The starting design is a 90-residue minibinder directed at a PqqD family peptide modification chaperone from Bacteroidales.

Target sequence: MRLNSNLILRQVGGEYMIVNPFSETMDMAQVYSLNETAAWLWKQLENKEFTVDEAGALLCNEYEVNKDTARNDANELCRQWLETGLAIE

Starting binder sequence: SAAAALERRIQSLGREFLRAFERAGADVRPPRRWVRRKHEEEGESSEAALAAEASGEKRLTMLPPVPVGSDPEVARVFRRFLDALREQQQ

This is the structural model for those sequences.
Amino acid sequence: MRLNSNLILRQVGGEYMIVNPFSETMDMAQVYSLNETAAWLWKQLENKEFTVDEAGALLCNEYEVNKDTARNDANELCRQWLETGLAIE
Amino acid sequence: SAAAALERRIQSLGREFLRAFERAGADVRPPRRWVRRKHEEEGESSEAALAAEASGEKRLTMLPPVPVGSDPEVARVFRRFLDALREQQQ
């Protein structure tokens, strides 16, 4: 899978948001808020194809989290990204 | 520089958007974060990391998407924010 290249991550103060700067309608526009960990992962995965296993390994290497927890959380987050169109197969 | 001025404007518009969004009753605060490994973290102590762990927040999360078009003030500010972001991408 890969992240939707039309989207950008912006940090504003302590908040991390995914936005489409080229959205044509404001009534269909949505903001996706990520926590710092999810935002960090998004930055690692920009502009490349990746798997849930790779995402989990990145998290396990950067954060104080065991391998199984990182893999399971990465799986859930990637599922949400696919469901919402933030990631594509 | 022009690039630095544009970035300052984006930050200002983003803060204005978040304030407008909160005034409209939306909660935009993200869930708590996982603790980085100590050798790569800046500005955090081991004691702060343990406090965050004790609060039970260790998850990688995304909040449900929030539409911005339902409040005219929010939509107006968000449009200015997006225009500035679009300018930076070009």

The binder's first and third helices lie against target strands bearing Arg10, Val12, Met17 and Val19. One binder loop pairs its backbone with the target between Ala29 and Asn35, while another places binder Trp34 against target Thr37, Leu59, Tyr63, Val65 and Asp73.

All structures and binding effects here, however plausible, are computed rather than measured. Each variant is made from and compared with the best design so far, called the parent, and swaps always refer to binder residues.

## Variant 1: L85F

Leu85, in the binder's third helix, rests against target Ile8 and Arg10. L85F is predicted to loosen the binder's hold on the target. The model finds no reliable placement for this variant, so its contacts are unknown, though the site may lack room for a rigid ring. The starting design remains the parent.

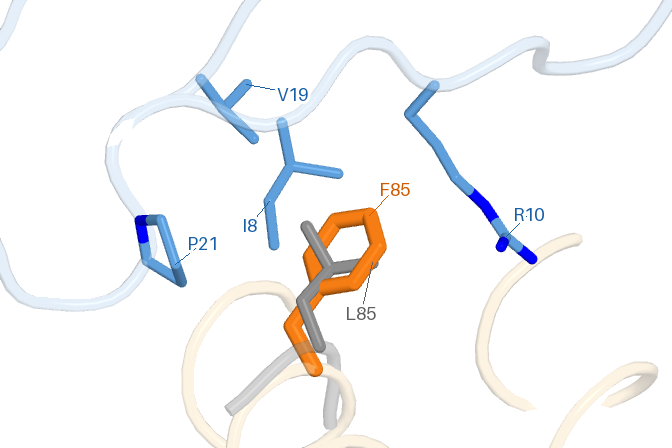
L85F beside target Ile8, Arg10, Val19 and Pro21, with the old side chain gray, the new one orange and target residues blue. Dashes in these pictures mark polar contacts in a single prediction; the text counts only contacts that most of the models share.

## Variant 2: R32T and P65F

In the binder's loops, Arg32 hydrogen-bonds through its backbone to target Asn35, and Pro65 lies against target Gln30 and Tyr32. Together, R32T and P65F likely make the modelled binder neither tighter nor looser. Both new residues repeat the old contacts, suggesting that neither side chain adds much. Neither swap is kept.

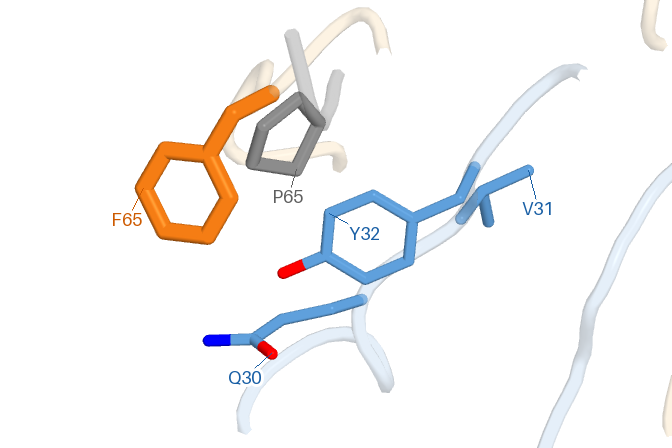
P65F with target Gln30, Val31 and Tyr32.

## Variant 3: R59F

Binder loop residue Arg59 meets the target only through a backbone hydrogen bond to Asn35. The predicted effect of R59F is stronger binding. Phe59 settles against target Thr37, Leu59, Tyr63, Val65 and Asp73, the patch first occupied by binder Trp34, and its backbone adds bonds to Thr37 and Asp73. A nonpolar ring probably suits this largely hydrophobic pocket far more naturally than a charged group. This variant becomes the parent.

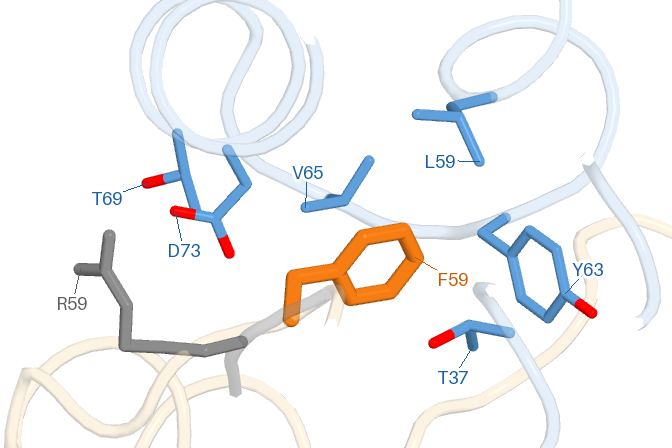
R59F among target Thr37, Leu59, Tyr63, Val65 and Asp73.

## Variant 4: L63K and F81Y

Binder loop residue Leu63 touches target Ser33 and pairs backbones with it, while Phe81 in the third helix covers target Arg10, Val12 and Met17. The binder with L63K and F81Y is computed to roughly match the parent. Lys63 keeps both contacts and adds a salt bridge to target Glu15, whereas Tyr81 only grazes its neighbours. A gain may offset a loss, but the effects are not separated. The parent stays.

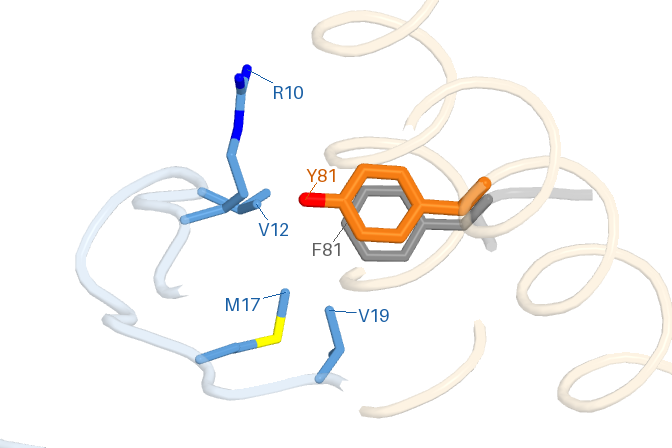
F81Y with target Arg10, Val12, Met17 and Val19.

## Variant 5: F59Y

F59Y adds a hydroxyl to the binder ring seated among target Thr37, Leu59, Tyr63 and Val65. Predicted affinity turns out lower. Tyr59 retains only the backbone bond to target Asn35, and binder Trp34 returns to the pocket. The hydroxyl is probably hard to accommodate there, through either its bulk or its need for a polar partner. Phe59 is retained.

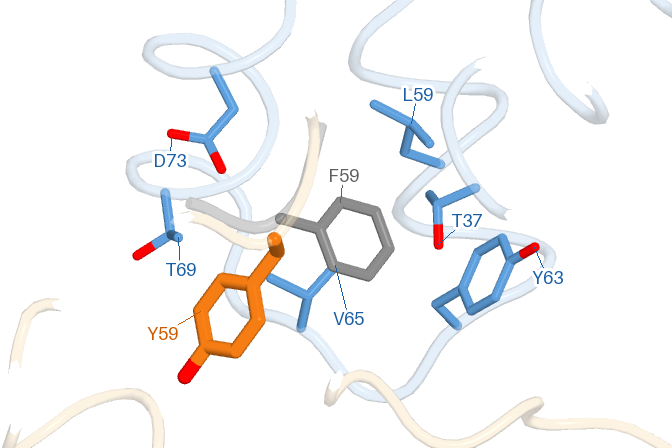
F59Y near target Thr37, Leu59, Tyr63 and Val65.

## Variant 6: R33T and L85V

In the parent, loop residue Arg33 has no stable target contact, and Leu85 lies against target Ile8 and Arg10. Modelled in the complex, the variant with R33T and L85V appears to bind more strongly. Thr33 hydrogen-bonds to target Asn35, Thr37 and the Glu36 backbone, while Val85 keeps leucine's contacts and adds target Pro21. Shorter side chains may fit both sites more closely, although neither swap can be credited alone. Both are carried forward.

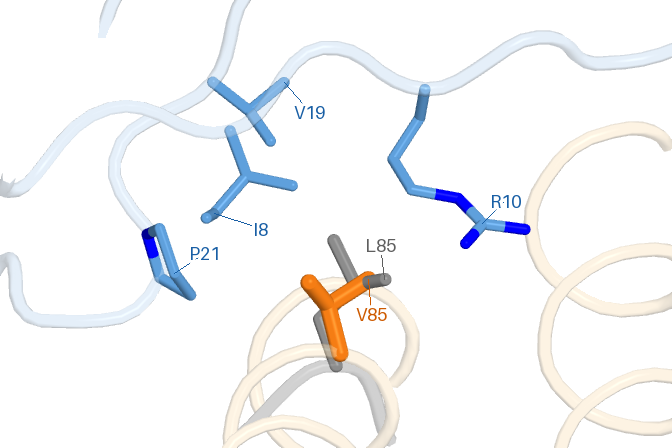
L85V with target Ile8, Arg10, Val19 and Pro21.

## Variant 7: L60A

Binder loop residue Leu60 sits among the target's helices, touching Thr37, Ala38, Leu59, Asp73, Ala74 and Leu77. L60A leaves the predicted hold about as it was. Ala60 still reaches the first three and makes a backbone hydrogen bond to target Asp73. This and new contacts elsewhere may compensate for the lost bulk. The parent keeps Leu60.

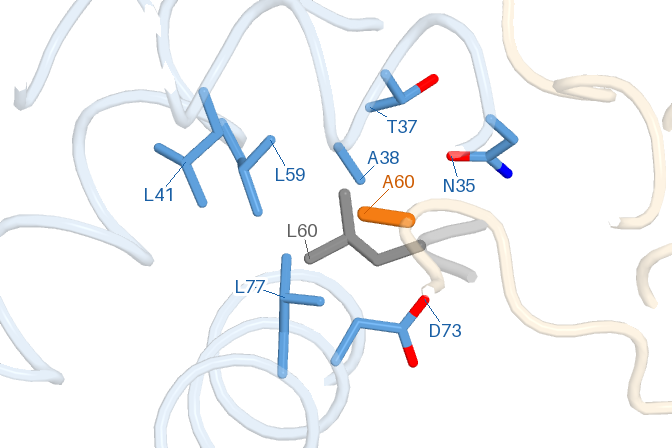
L60A among target Thr37, Ala38, Leu59, Asp73 and Leu77.

## Variant 8: R79Y and F81Y

On the binder's third helix, Arg79 touches target Met26, and Phe81 covers target Arg10, Val12, Met17 and Val19. R79Y with F81Y is expected to make a far looser binder. Tyr79 keeps its contact, but Tyr81 loses Val12 and Met17, perhaps because its hydroxyl disrupts nonpolar packing. F81Y causes no net loss alongside L63K in an earlier parent, so it cannot safely take all the blame. Both swaps are dropped.

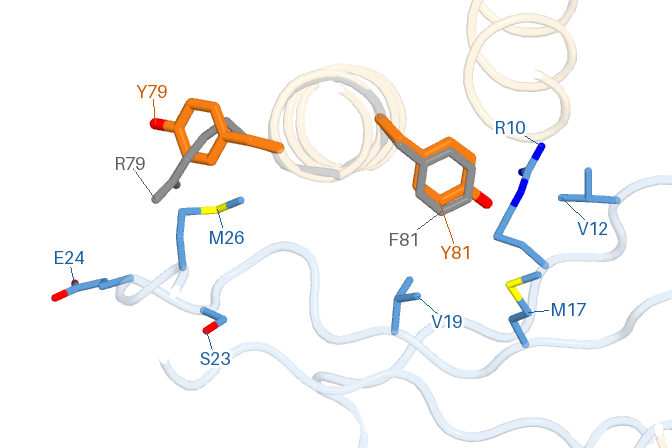
F81Y and R79Y with target Arg10, Val12, Met17, Val19 and Met26.

## Variant 9: F81E

F81E puts a carboxylate in place of the binder ring covering target Arg10, Val12, Met17 and Val19. The computed effect is much weaker binding. No dependable bound structure emerges. Although target Arg10 offers an opposite charge, this probably cannot repay the loss of the ring and the cost of placing an acid against three hydrophobic side chains. Phe81 stays.

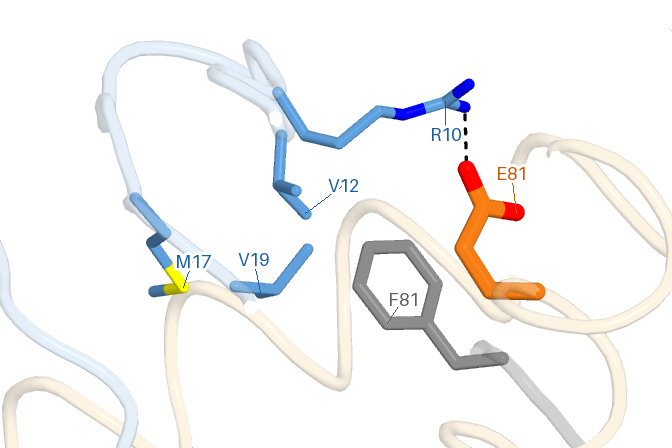
F81E beside target Arg10, Val12, Met17 and Val19.

## Variant 10: L82K

Leu82, next along the binder's helix, contacts target Val19, Asn20 and Pro21. The binder with L82K is predicted to underperform the parent. Lys82 gains a hydrogen bond to the backbone of target Ser23 but loses Val19, suggesting that hydrophobic contact is worth more here than the added polar bond. The swap is not kept.

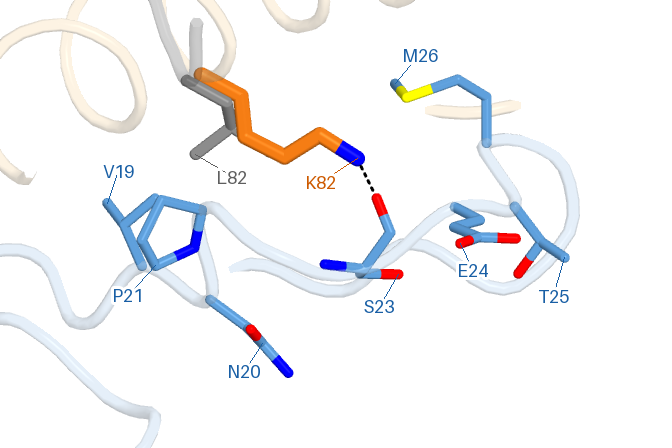
L82K with target Val19, Asn20, Pro21 and Ser23.

## Variant 11: L63N

L63N places a polar amide where binder Leu63 leans on target Ser33 and pairs with its backbone. Computed affinity turns out lower. Asn63 preserves the backbone bond but loses the packing. Leucine and lysine both provide that packing, so a stretch of nonpolar carbons seems useful here. The parent is unchanged.

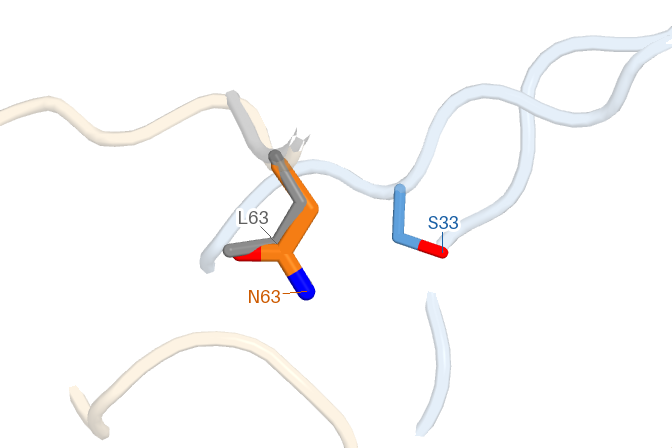
L63N opposite target Ser33.

## Variant 12: T33Y

Binder Thr33 hydrogen-bonds with target Asn35, Glu36 and Thr37 at the start of a target helix. The modelled T33Y variant seems to bind much as the parent does. Tyr33 merely brushes Asn35, so threonine's bonds appear dispensable. The gain in variant 6 may therefore owe more to Val85 or to removing Arg33. Thr33 remains.

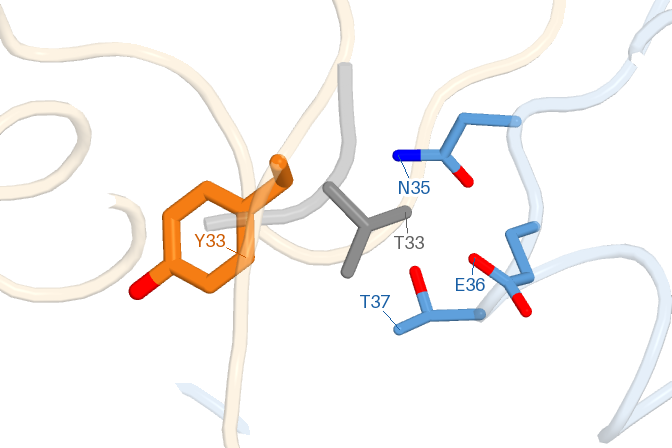
T33Y near target Asn35, Glu36 and Thr37.

## Variant 13: R86L

Late in the binder's third helix, Arg86 touches target Pro21 and Phe22 and hydrogen-bonds to the Pro21 backbone. R86L leaves the modelled hold essentially unchanged. Leu86 keeps only the Phe22 contact. The lost hydrogen bond may be worth little because water can replace it. The parent retains Arg86.

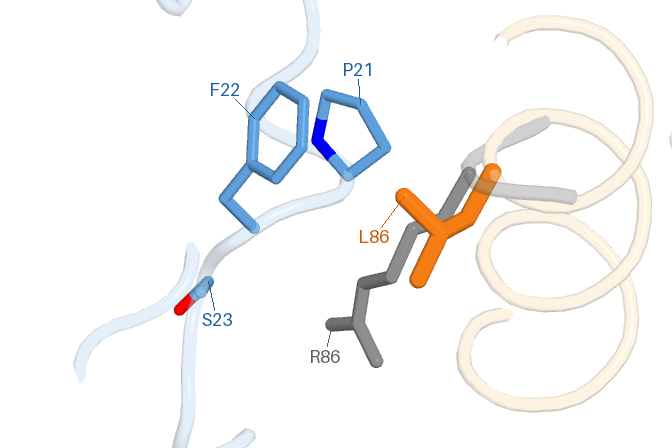
R86L with target Pro21, Phe22 and Ser23.

## Variant 14: R29K and V66W

In the binder's loops, Arg29 rests on target Glu15, and Val66 pairs backbones with target Val31. R29K with V66W is expected to make binding neither tighter nor looser. Lys29 keeps its contact, while Trp66 retains the backbone bond and spreads over target Met17, Val31 and Ser33. That gain may be cancelled as binder Phe17 loses target Val31 and binder Val68 loses its backbone bond to target Ala29. Neither swap is adopted.

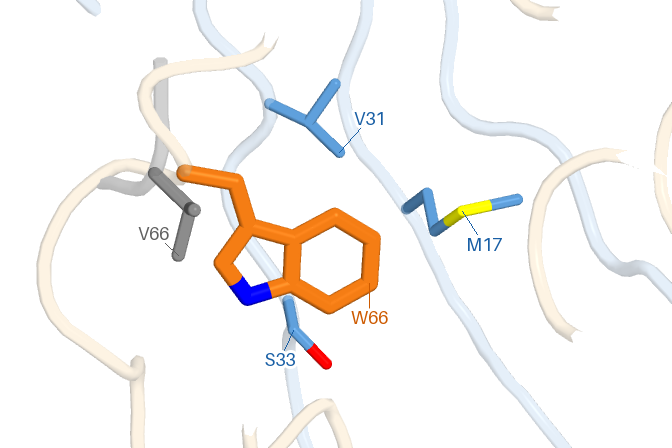
V66W beside target Met17, Val31 and Ser33.

## Variant 15: V35R

Binder loop residue Val35 nestles against target Tyr63, Glu64 and Val65. The predicted effect of V35R is weaker binding. Arg35 only skims Tyr63 and Glu64, forming no salt bridge, and binder Phe59 loses some of its contacts. A long, charged side chain probably fits poorly at the rim of that pocket. Val35 is retained.

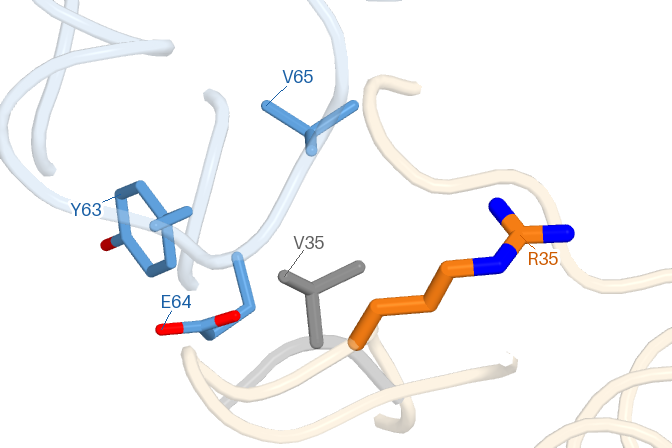
V35R with target Tyr63, Glu64 and Val65.

## Variant 16: F17L

Phe17, in the binder's first helix, touches target Met17 and Val31. The binder with F17L is computed to outbind the parent. Leu17 keeps Met17, binder Phe21 takes over Val31, and binder Arg32 gains a salt bridge to target Glu15 and a hydrogen bond to the target Gly14 backbone. The smaller side chain may help indirectly by letting other residues settle closer. This variant becomes the parent.

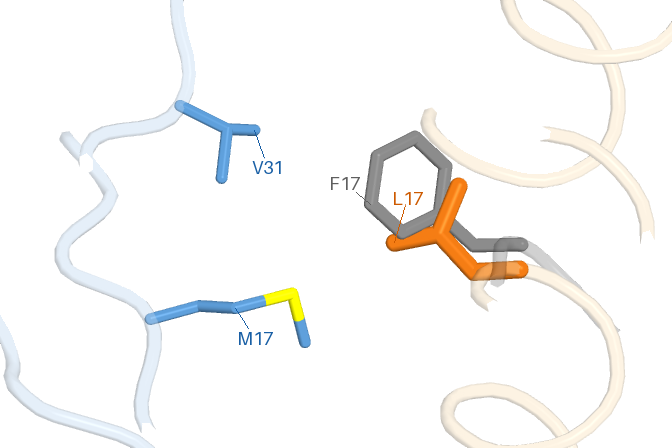
F17L beside target Met17 and Val31.

## Variant 17: F21M

F21M replaces the first-helix ring that now rests on target Val31. Predicted affinity turns out about the same. Binder Met21 makes the same contact, suggesting that a flexible hydrophobic side chain serves as well as an aromatic one. The parent stays.

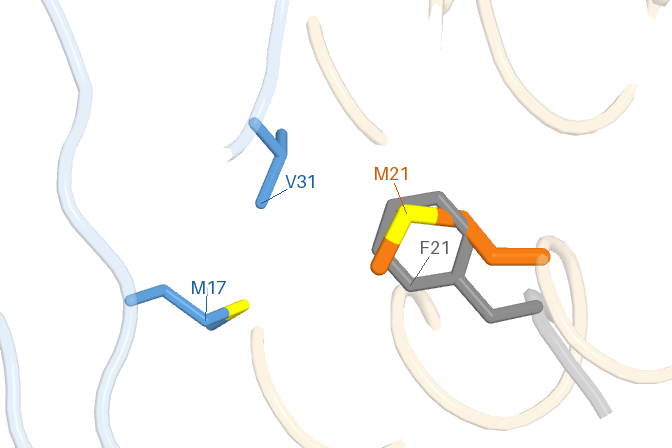
F21M with target Met17 and Val31.

## The final design and the target's preferences

The best design is variant 16, which carries F17L, R33T, R59F and L85V and is predicted to bind far better than the start.

Final binder sequence: SAAAALERRIQSLGRELLRAFERAGADVRPPRTWVRRKHEEEGESSEAALAAEASGEKFLTMLPPVPVGSDPEVARVFRRFLDAVREQQQ

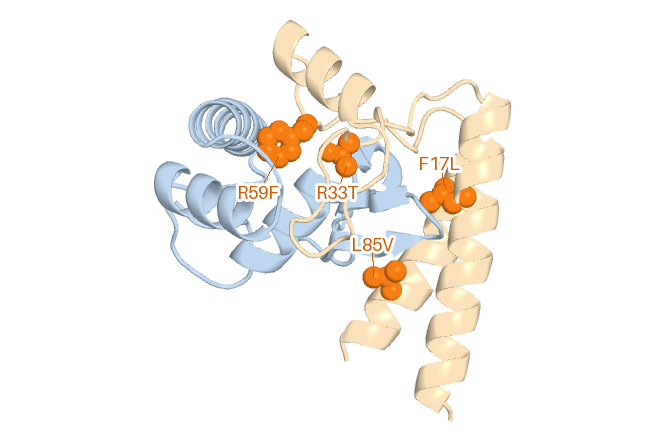
The final complex, with the target pale blue, the binder pale orange and side chains that differ from the start as orange spheres.

The predictions favor two phenylalanine anchors on the binder. Phe59 fills the pocket around target Thr37, Leu59 and Val65, and Phe81 lies across the target strands at Arg10 and Val12. Between them, binder positions 61, 63, 66 and 68 pair backbones with the target, while Met62 nestles against target Tyr32, Leu34 and Trp81.

Around these anchors, the models prefer modest aliphatic side chains: leucine at binder positions 17, 63 and 82, and valine at 35 and possibly 85. Positions 21, 33, 60 and 86 each tolerate the single swap tried, and extra bulk at 65 or 66 brings no net benefit in paired swaps.

The predictions argue against tyrosine at binder position 59, tyrosines at 79 and 81 together, phenylalanine at 85 and asparagine at 63. They also disfavor trading hydrophobic packing for charge at 35, 81 or 82, even where the target offers an opposite charge nearby.